Researcher: How does a small binder grip a site that mixes greasy side chains, a cluster of histidines and the exposed backbone of a glycine-rich loop? The target is a DUF1569 domain-containing protein from a Flavobacteriaceae bacterium.

Target: MKSIIKINEHLTYIESVVSEHQVKNPSVSSNSVGWQIDHSLKVFNNIINYLKTAPTDKASKISISGRLFLGINYIPRGKGKAPKLVLPNNDITTETLQSQLGEAKENLQSISSLDPQATFKHSYFGVLDLKQSIRFVEVHTNHHIKIIKDILK

Starting 74-residue minibinder: GDDEPQFEPSKRFDRAMARVARLRRRARDDVGDAARFRRYLREMRRVLAPFFGPREARRVARLFERKIRRRARQ

In silico complex, binder last:
Amino acid sequence: MKSIIKINEHLTYIESVVSEHQVKNPSVSSNSVGWQIDHSLKVFNNIINYLKTAPTDKASKISISGRLFLGINYIPRGKGKAPKLVLPNNDITTETLQSQLGEAKENLQSISSLDPQATFKHSYFGVLDLKQSIRFVEVHTNHHIKIIKDILK
Amino acid sequence: GDDEPQFEPSKRFDRAMARVARLRRRARDDVGDAARFRRYLREMRRVLAPFFGPREARRVARLFERKIRRRARQ
Repeated sequence: MKSIIKINEHLTYIESVVSEHQVKNPSVSSNSVGWQIDHSLKVFNNIINYLKTAPTDKASKISISGRLFLGINYIPRGKGKAPKLVLPNNDITTETLQSQLGEAKENLQSISSLDPQATFKHSYFGVLDLKQSIRFVEVHTNHHIKIIKDILK
Repeated sequence: GDDEPQFEPSKRFDRAMARVARLRRRARDDVGDAARFRRYLREMRRVLAPFFGPREARRVARLFERKIRRRARQ
């Protein structure tokens, strides 16, 4: 699965910029580098953890938007709302980010043992099977990495 | 700016995305016809702009263009 290779590259990049977590650039985002990392790792870890016990008897039903945007590896920047569970809600420190990163590295390795028919319901992209869910994580993490790179320019 | 995408859960948005999907297929089928190809990409931007703004609409259309052209060379 090519998405696993890309996510590994994303985690390597994130690790290289954890020390910059306090950096902000309001012309790019109102949120710090650390916010981008915390949110991205929460989304990744929550989806993988959910898929470990998710239903396997439902057919996937990716939406048209899911096919379009996941296909081009791009999510339009905008004012969308993320679930509260994946928003930063505590102090962000190098230590908390490295703990989340450690969990993400373990979860990345666990993907090969997950049921391919496990499904994750995305509020807009539809009911995603394992491969589509991991593609969503790749696209979502890439989106926030691009924002981090813009902050750090 | 906002760090999360904004998607509109509405029939209007769903119809617009279905039209973008059709335009993408037509652009792929006519990638060798420069005038038709450009016309389909312009129409994609026009359909996307009310939902994402003109800057994001252009970026999305360029990404579709690049993917279509890359596949045509394979």

Modeller: The binder's N-terminal loop runs along the target's histidines and glycine-rich loop, while its helices cover target Leu68, Phe69, Ile72 and Tyr74. Every structure and outcome here is a computed prediction, not a laboratory measurement.

Researcher: Each round mutates the best design so far and is compared with it. Does binding survive D2T+Q6P+R24V intact?

Modeller: Yes, and it is predicted to improve, so these mutations carry forward. Binder residues 2 and 6 both leave target Lys79: Thr2 hydrogen-bonds to the target's Gly80 backbone and touches its Ala82, while Pro6 rests on target Gly78. Binder Val24 only grazes target Leu68, which the arginine leaned on. Proline may stiffen the loop usefully, though its effect isn't isolated.

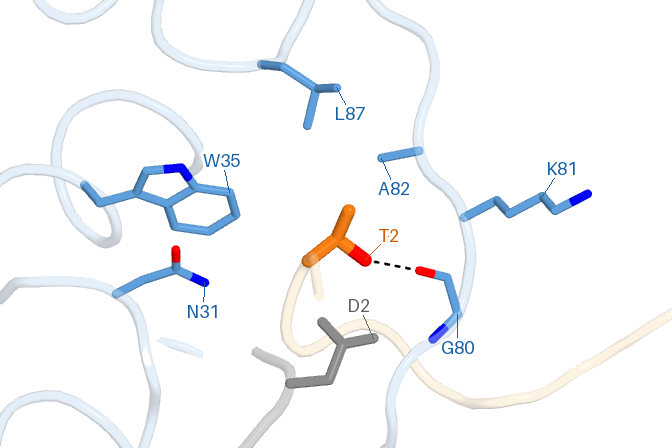
D2T near target Gly80 and Ala82, with the old side chain gray and overlaid on the new pose, the new one orange and target residues blue. These views use one predicted model apiece and draw its polar contacts as dashes; some don't hold up in repeat predictions, and the text doesn't count them.

Researcher: Does the F7T+E8V+L63F variant retain less affinity?

Modeller: Yes, far less is predicted. Binder Phe7 nestles among target Phe69, Pro76, Tyr124 and Phe125; threonine keeps only a backbone hydrogen bond to that tyrosine. Binder positions 8 and 63 keep their partners, so the missing ring is the likeliest cause.

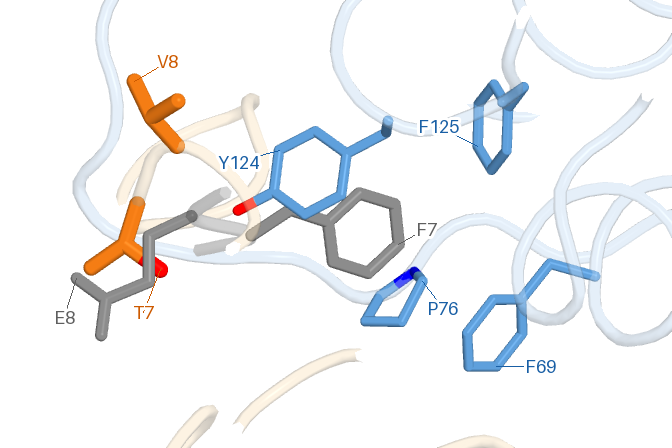
F7T+E8V with target Phe69, Pro76, Tyr124 and Phe125.

Researcher: What happens if we go with D3N+L63V+F64I?

Modeller: Predicted binding gets much weaker. Binder Asp3 hydrogen-bonds to target Ser29, Asn31 and Gln36, and neutral asparagine loses those bonds, suggesting they favor a carboxylate. Binder Val63 keeps the leucine's partners, but Ile64 leaves target Leu68 and hardly reaches target Ile72.

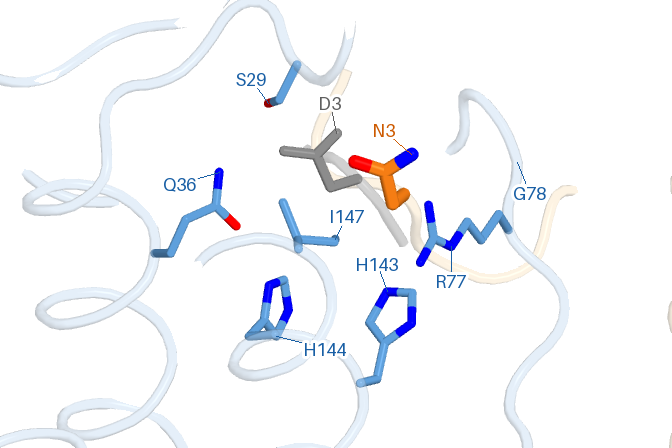
D3N with target Ser29, Gln36, Gly78 and His143.

Researcher: Does D3E+F7I+R59F enhance binding?

Modeller: No, it reduces modelled binding. Binder Glu3 keeps the charge but loses the aspartate's hydrogen bonds, so length probably matters too. Binder Ile7 only brushes target Tyr124, and binder Phe59 touches target Tyr74 without the arginine's hydrogen bond.

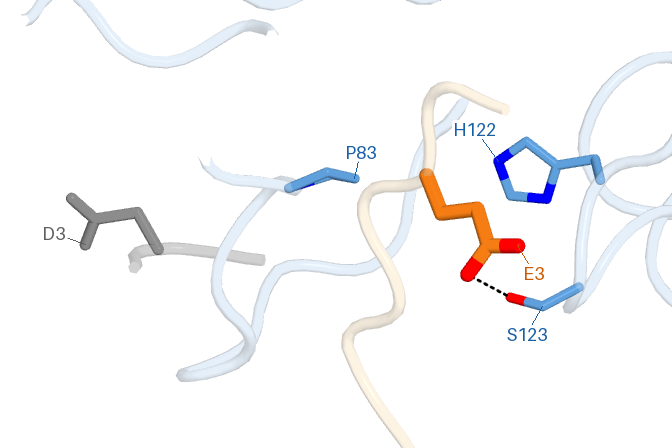
D3E overlaid on the new pose, with target Pro83, His122 and Ser123.

Researcher: Does binding survive E4Y+F7L+F52R intact?

Modeller: No, it is predicted to weaken. Binder Glu4 hydrogen-bonds to target His39, His140 and His144, whereas the bulky tyrosine lies against target Lys81, Ala82 and Pro83. Binder Leu7 finds no lasting contact, and Arg52 trades target Phe69 for a hydrogen bond to the target's Arg77 backbone.

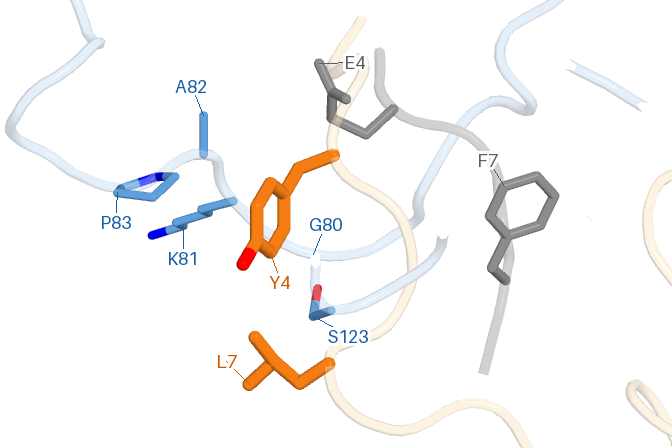
E4Y+F7L overlaid on the new pose, with target Lys81, Ala82 and Pro83.

Researcher: Does F7V+P9W+F64W leave less affinity?

Modeller: Yes, less is expected. Binder Val7 loses the phenylalanine's aromatic neighbors, and Trp9 loses the proline's contact with target Tyr124. Binder Trp64 still covers target Leu68 and Ile72, which points toward the loop mutations as the cause.

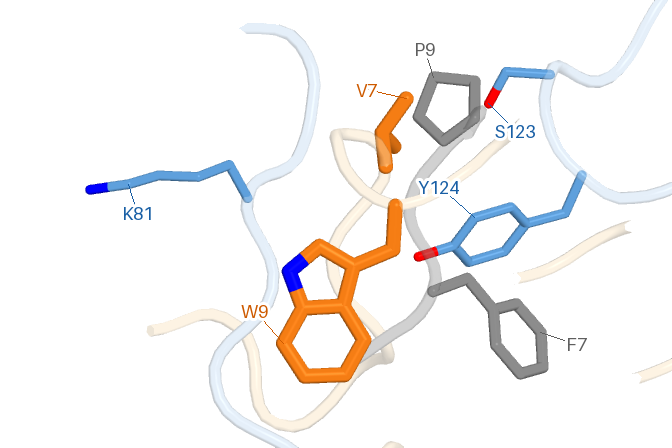
F7V+P9W overlaid on the new pose, with target Lys81, Ser123 and Tyr124.

Researcher: What happens with L63V+F64L+K67M, all in the binder's third helix?

Modeller: Computed binding falls sharply. Binder Lys67 hydrogen-bonds to the target's Gly71 backbone; methionine cannot, and settles on target Ile72. Binder Val63 and Leu64 keep their predecessors' partners, yet binder Met17 and Val20 lose target Leu68. Smaller side chains may disturb how the helices sit together.

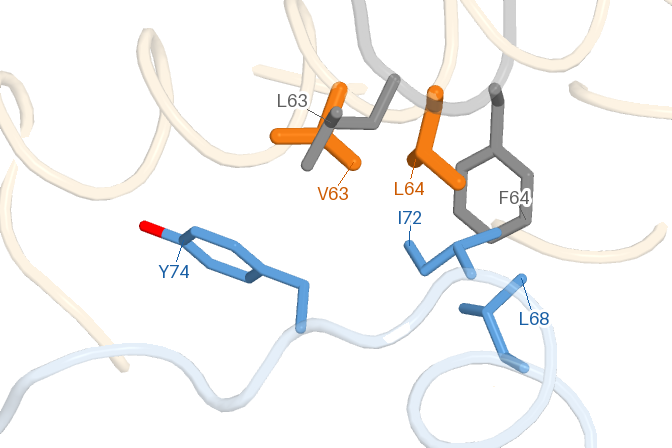
L63V+F64L with target Leu68, Ile72 and Tyr74.

Researcher: Does P6K+V20R+K67R enhance binding?

Modeller: No, predicted binding is greatly reduced. Previously, these positions met target Gly78, Leu68 and Gly71, respectively. The variant cannot be placed reliably, so no new contacts explain the result. Putting arginine's charge beside a greasy leucine is one possible cost.

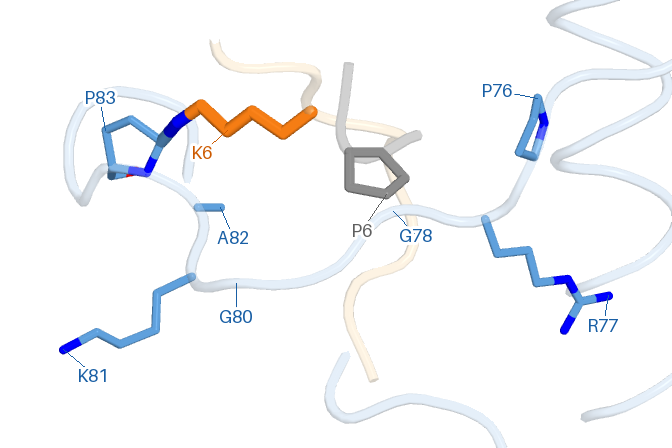
P6K with target Pro76, Arg77, Gly78 and Gly80.

Researcher: Does binding come through F7E+E8Y+R59Q intact?

Modeller: No, it weakens in the prediction. Binder Glu7 leaves the phenylalanine's hydrophobic pocket, plausibly a poor home for a charge. Binder Tyr8 offers no stable contact in return, and Gln59 stays against target Tyr74 but loses the hydrogen bond.

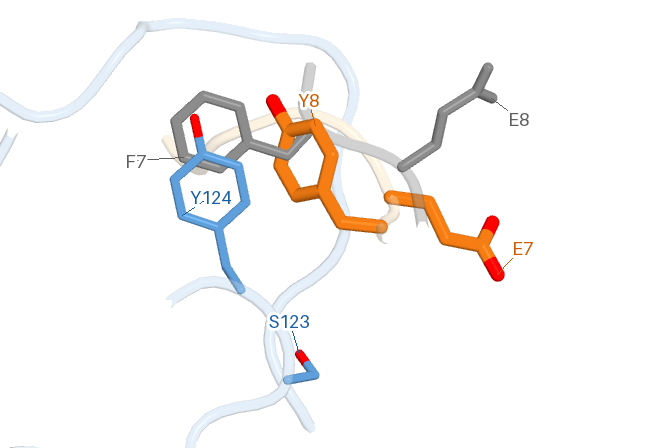
F7E+E8Y overlaid on the new pose, with target Ser123 and Tyr124.

Researcher: Does the R46A+L63A+K67T variant retain less affinity?

Modeller: No, predicted affinity is about the same, and the mutations aren't kept. Binder position 46 has no regular partner either way. Binder Ala63 keeps target Tyr74 but releases target Ile72, which binder Thr67 now touches in place of the lysine's backbone bond. Neither that bond nor the leucine appears indispensable.

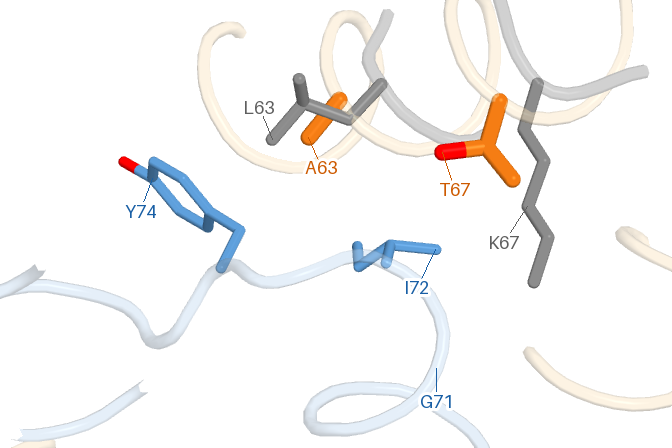
L63A+K67T with target Gly71, Ile72 and Tyr74.

Researcher: What happens if we choose P6E+R15Q+V31G?

Modeller: Modelled binding gets far weaker. Binder Glu6 loses the proline's seat on target Gly78, the pose shifts, and binder Thr2 loses its bond to target Gly80. That fits a loop benefiting from proline's rigidity, although binder positions 15 and 31, both off the interface, could act through the fold.

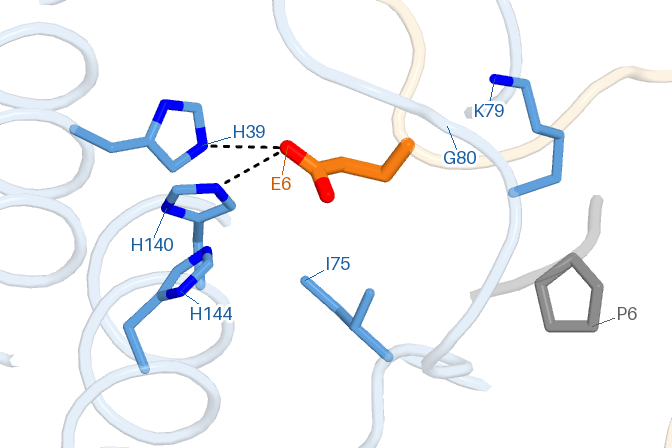
P6E overlaid on the new pose, with target His39, Lys79 and Gly80.

Researcher: Does E4K+R59Y+L63R strengthen binding?

Modeller: No, a large drop is predicted. Binder Lys4 reverses the glutamate's charge and loses the target histidines, and the binder moves. Binder Tyr59 still touches target Tyr74. Binder Arg63 gains a bond to the target's Ile72 backbone but approaches target Lys146, which may repel it.

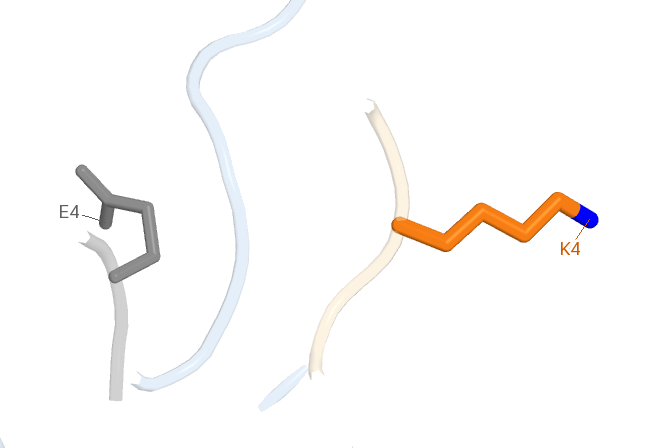
E4K overlaid on the new pose, with no target residue near enough to draw.

Researcher: Does binding survive T2D+F7Y+E8P intact?

Modeller: No, it is expected to weaken. The loop seems to slip by one residue: binder Asp2 takes over target Ser29, Asn31 and Gln36, while binder Asp3 moves to target His39 and His140. Binder Tyr7, though aromatic, loses the phenylalanine's packing, and Pro8, like the glutamate, only skims target Tyr124.

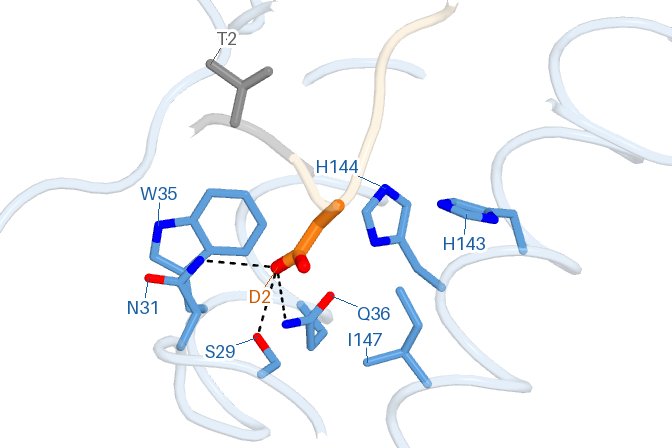
T2D overlaid on the new pose, with target Ser29, Asn31 and Gln36.

Researcher: Does E4V+P9E+R59H hold the target less tightly?

Modeller: Yes, computed affinity is lower. Binder Val4 has no polar group to offer the target histidines, Glu9 loses target Tyr124, and the pose changes. Binder His59 remains against target Tyr74 without hydrogen bonding. Losing the acid at position 4 probably contributes.

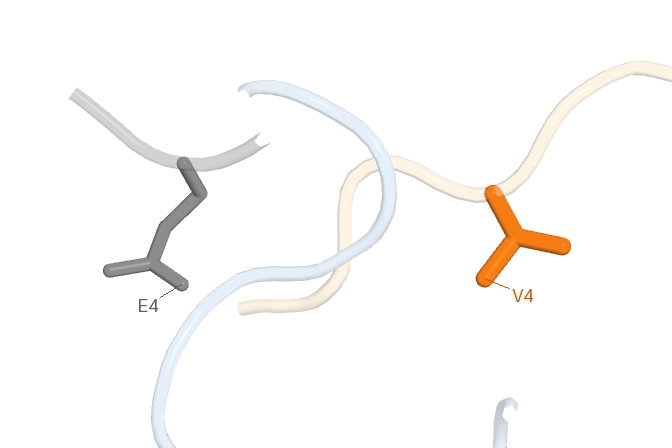
E4V overlaid on the new pose, with no target residue within drawing range.

Researcher: What happens to binding with G1S+P9K+V60T?

Modeller: It is predicted to improve, making this the best design so far. Binder Ser1 keeps the backbone bond to target Asn31. Binder Lys9 reaches target Ser123 as well as Tyr124, while binder Thr60 keeps target Phe69 and releases Tyr74. Binder Phe7 gains target Ile75, though its backbone bond goes. Snugger loop packing may explain the gain, but no single mutation can be credited.

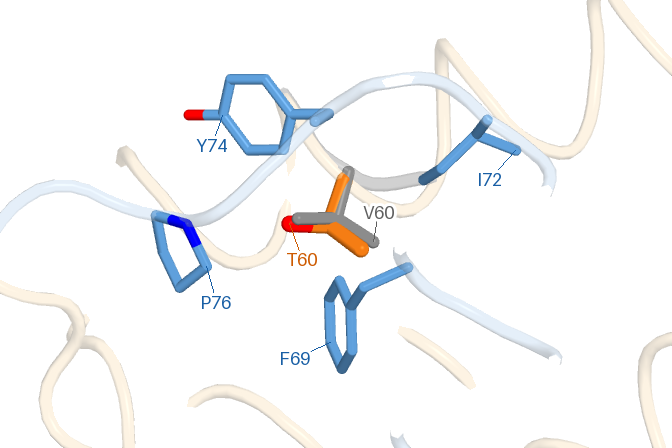
V60T with target Phe69, Ile72, Tyr74 and Pro76.

Researcher: Does adding E4L+A21L+F64Y enhance binding?

Modeller: No, it reduces predicted binding. Binder Leu4 preserves the backbone pairing with the target's glycine-rich loop but cannot hydrogen-bond to the histidines. That loss may outweigh binder Leu21's new packing against target Ile64 and Leu68, and binder Tyr64's new bond to the target's Leu68 backbone.

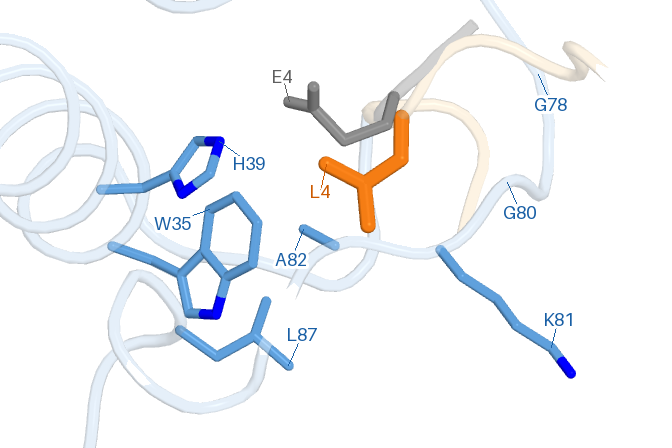
E4L with target Trp35, His39, Gly80 and Ala82.

Researcher: Does binding survive S1V+M17I+E56D intact?

Modeller: No, modelled binding weakens. Binder Val1 loses the backbone bond to target Asn31. Binder Ile17 exchanges target Leu68 for Ile64 and Ser65, and the shorter binder Asp56 still bonds to target Tyr74 but misses Arg77. The contacts don't single out a cause.

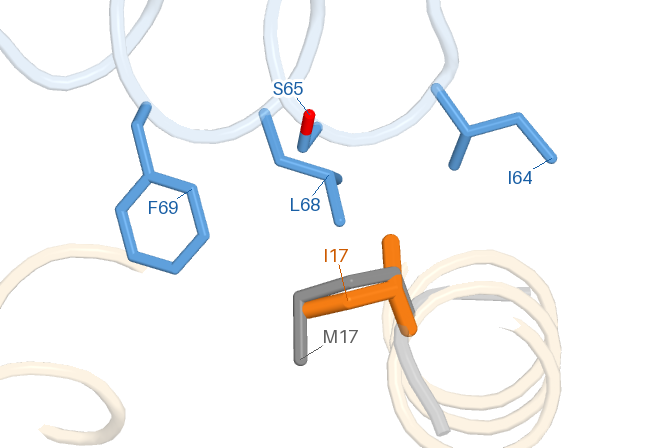
M17I with target Ile64, Ser65, Leu68 and Phe69.

Researcher: Does the E4D+F13Y+E56Y variant retain less affinity?

Modeller: No, about the same is predicted, so the best design so far stands. Binder Asp4 keeps the hydrogen bonds to target His39, His140 and His144, supporting the idea that the carboxylate is what matters there. Binder Tyr13 gains a bond to target Ser65, while binder Tyr56 loses the glutamate's bond to target Tyr74.

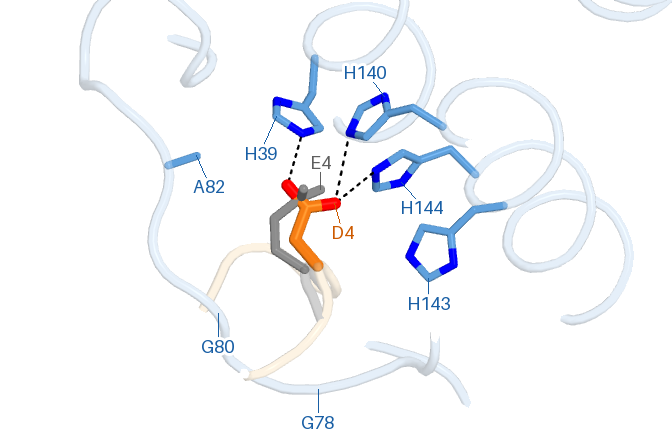
E4D with target His39, His140 and His144.

Researcher: What happens if we go with P5A+F7M+E56K?

Modeller: Predicted binding gets weaker. Binder Ala5 loses the proline's contacts with target Ile75 and Pro76. Flexible binder Met7 reaches most of the phenylalanine's pocket but misses target Pro76, and binder Lys56 bonds to the target's Arg77 backbone instead of Tyr74. Any of these could contribute.

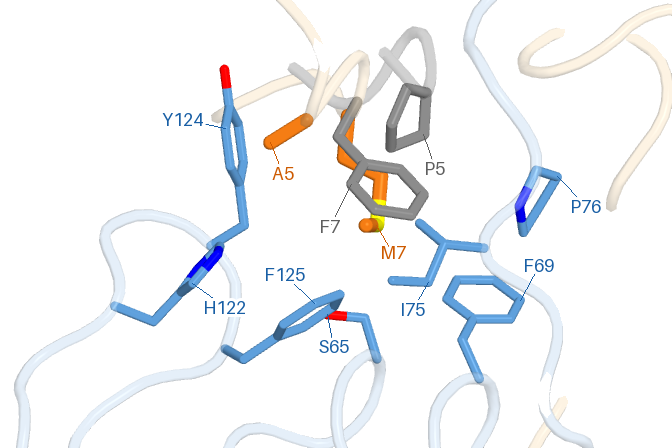
P5A+F7M with target Phe69, Ile75, Pro76, Tyr124 and Phe125.

Researcher: Which design comes out best overall?

Modeller: The one combining D2T+Q6P+R24V with G1S+P9K+V60T. It is predicted to bind far better than the start, with a confidently modelled interface.

Final design: STDEPPFEKSKRFDRAMARVARLVRRARDDVGDAARFRRYLREMRRVLAPFFGPREARRTARLFERKIRRRARQ

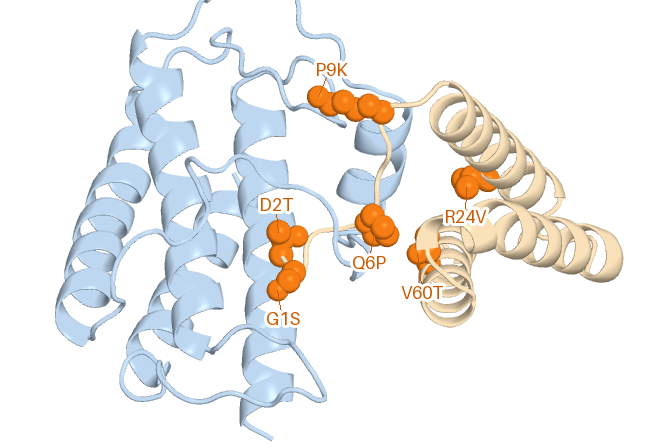
The final complex, with the target pale blue, the binder pale orange and side chains that differ from the start as orange spheres.

Researcher: What does this target want from a binder?

Modeller: Since mutations come in groups, each preference is an inference. The predictions favor a closely fitted N-terminal loop: aspartate at binder position 3 for target Ser29, Asn31 and Gln36; either acid at position 4 for the target histidines; prolines at 5 and 6; and phenylalanine at 7 for the pocket around target Phe69, Pro76, Tyr124 and Phe125. Binder Thr2 and Lys9 accompany the gains.

On the helices, they favor hydrophobic binder Met17, Val20, Phe52 and Phe64 over target Leu68, Phe69 and Ile72, with binder Glu56 reaching target Tyr74. Binder positions 56, 63 and 67 tolerate some substitutions.

They disfavor replacing binder Asp3 or Phe7 even with close relatives, removing the acid at position 4, or putting a charge at position 6. Extra hydrophobic contact does not appear to replace the loop's hydrogen bonds.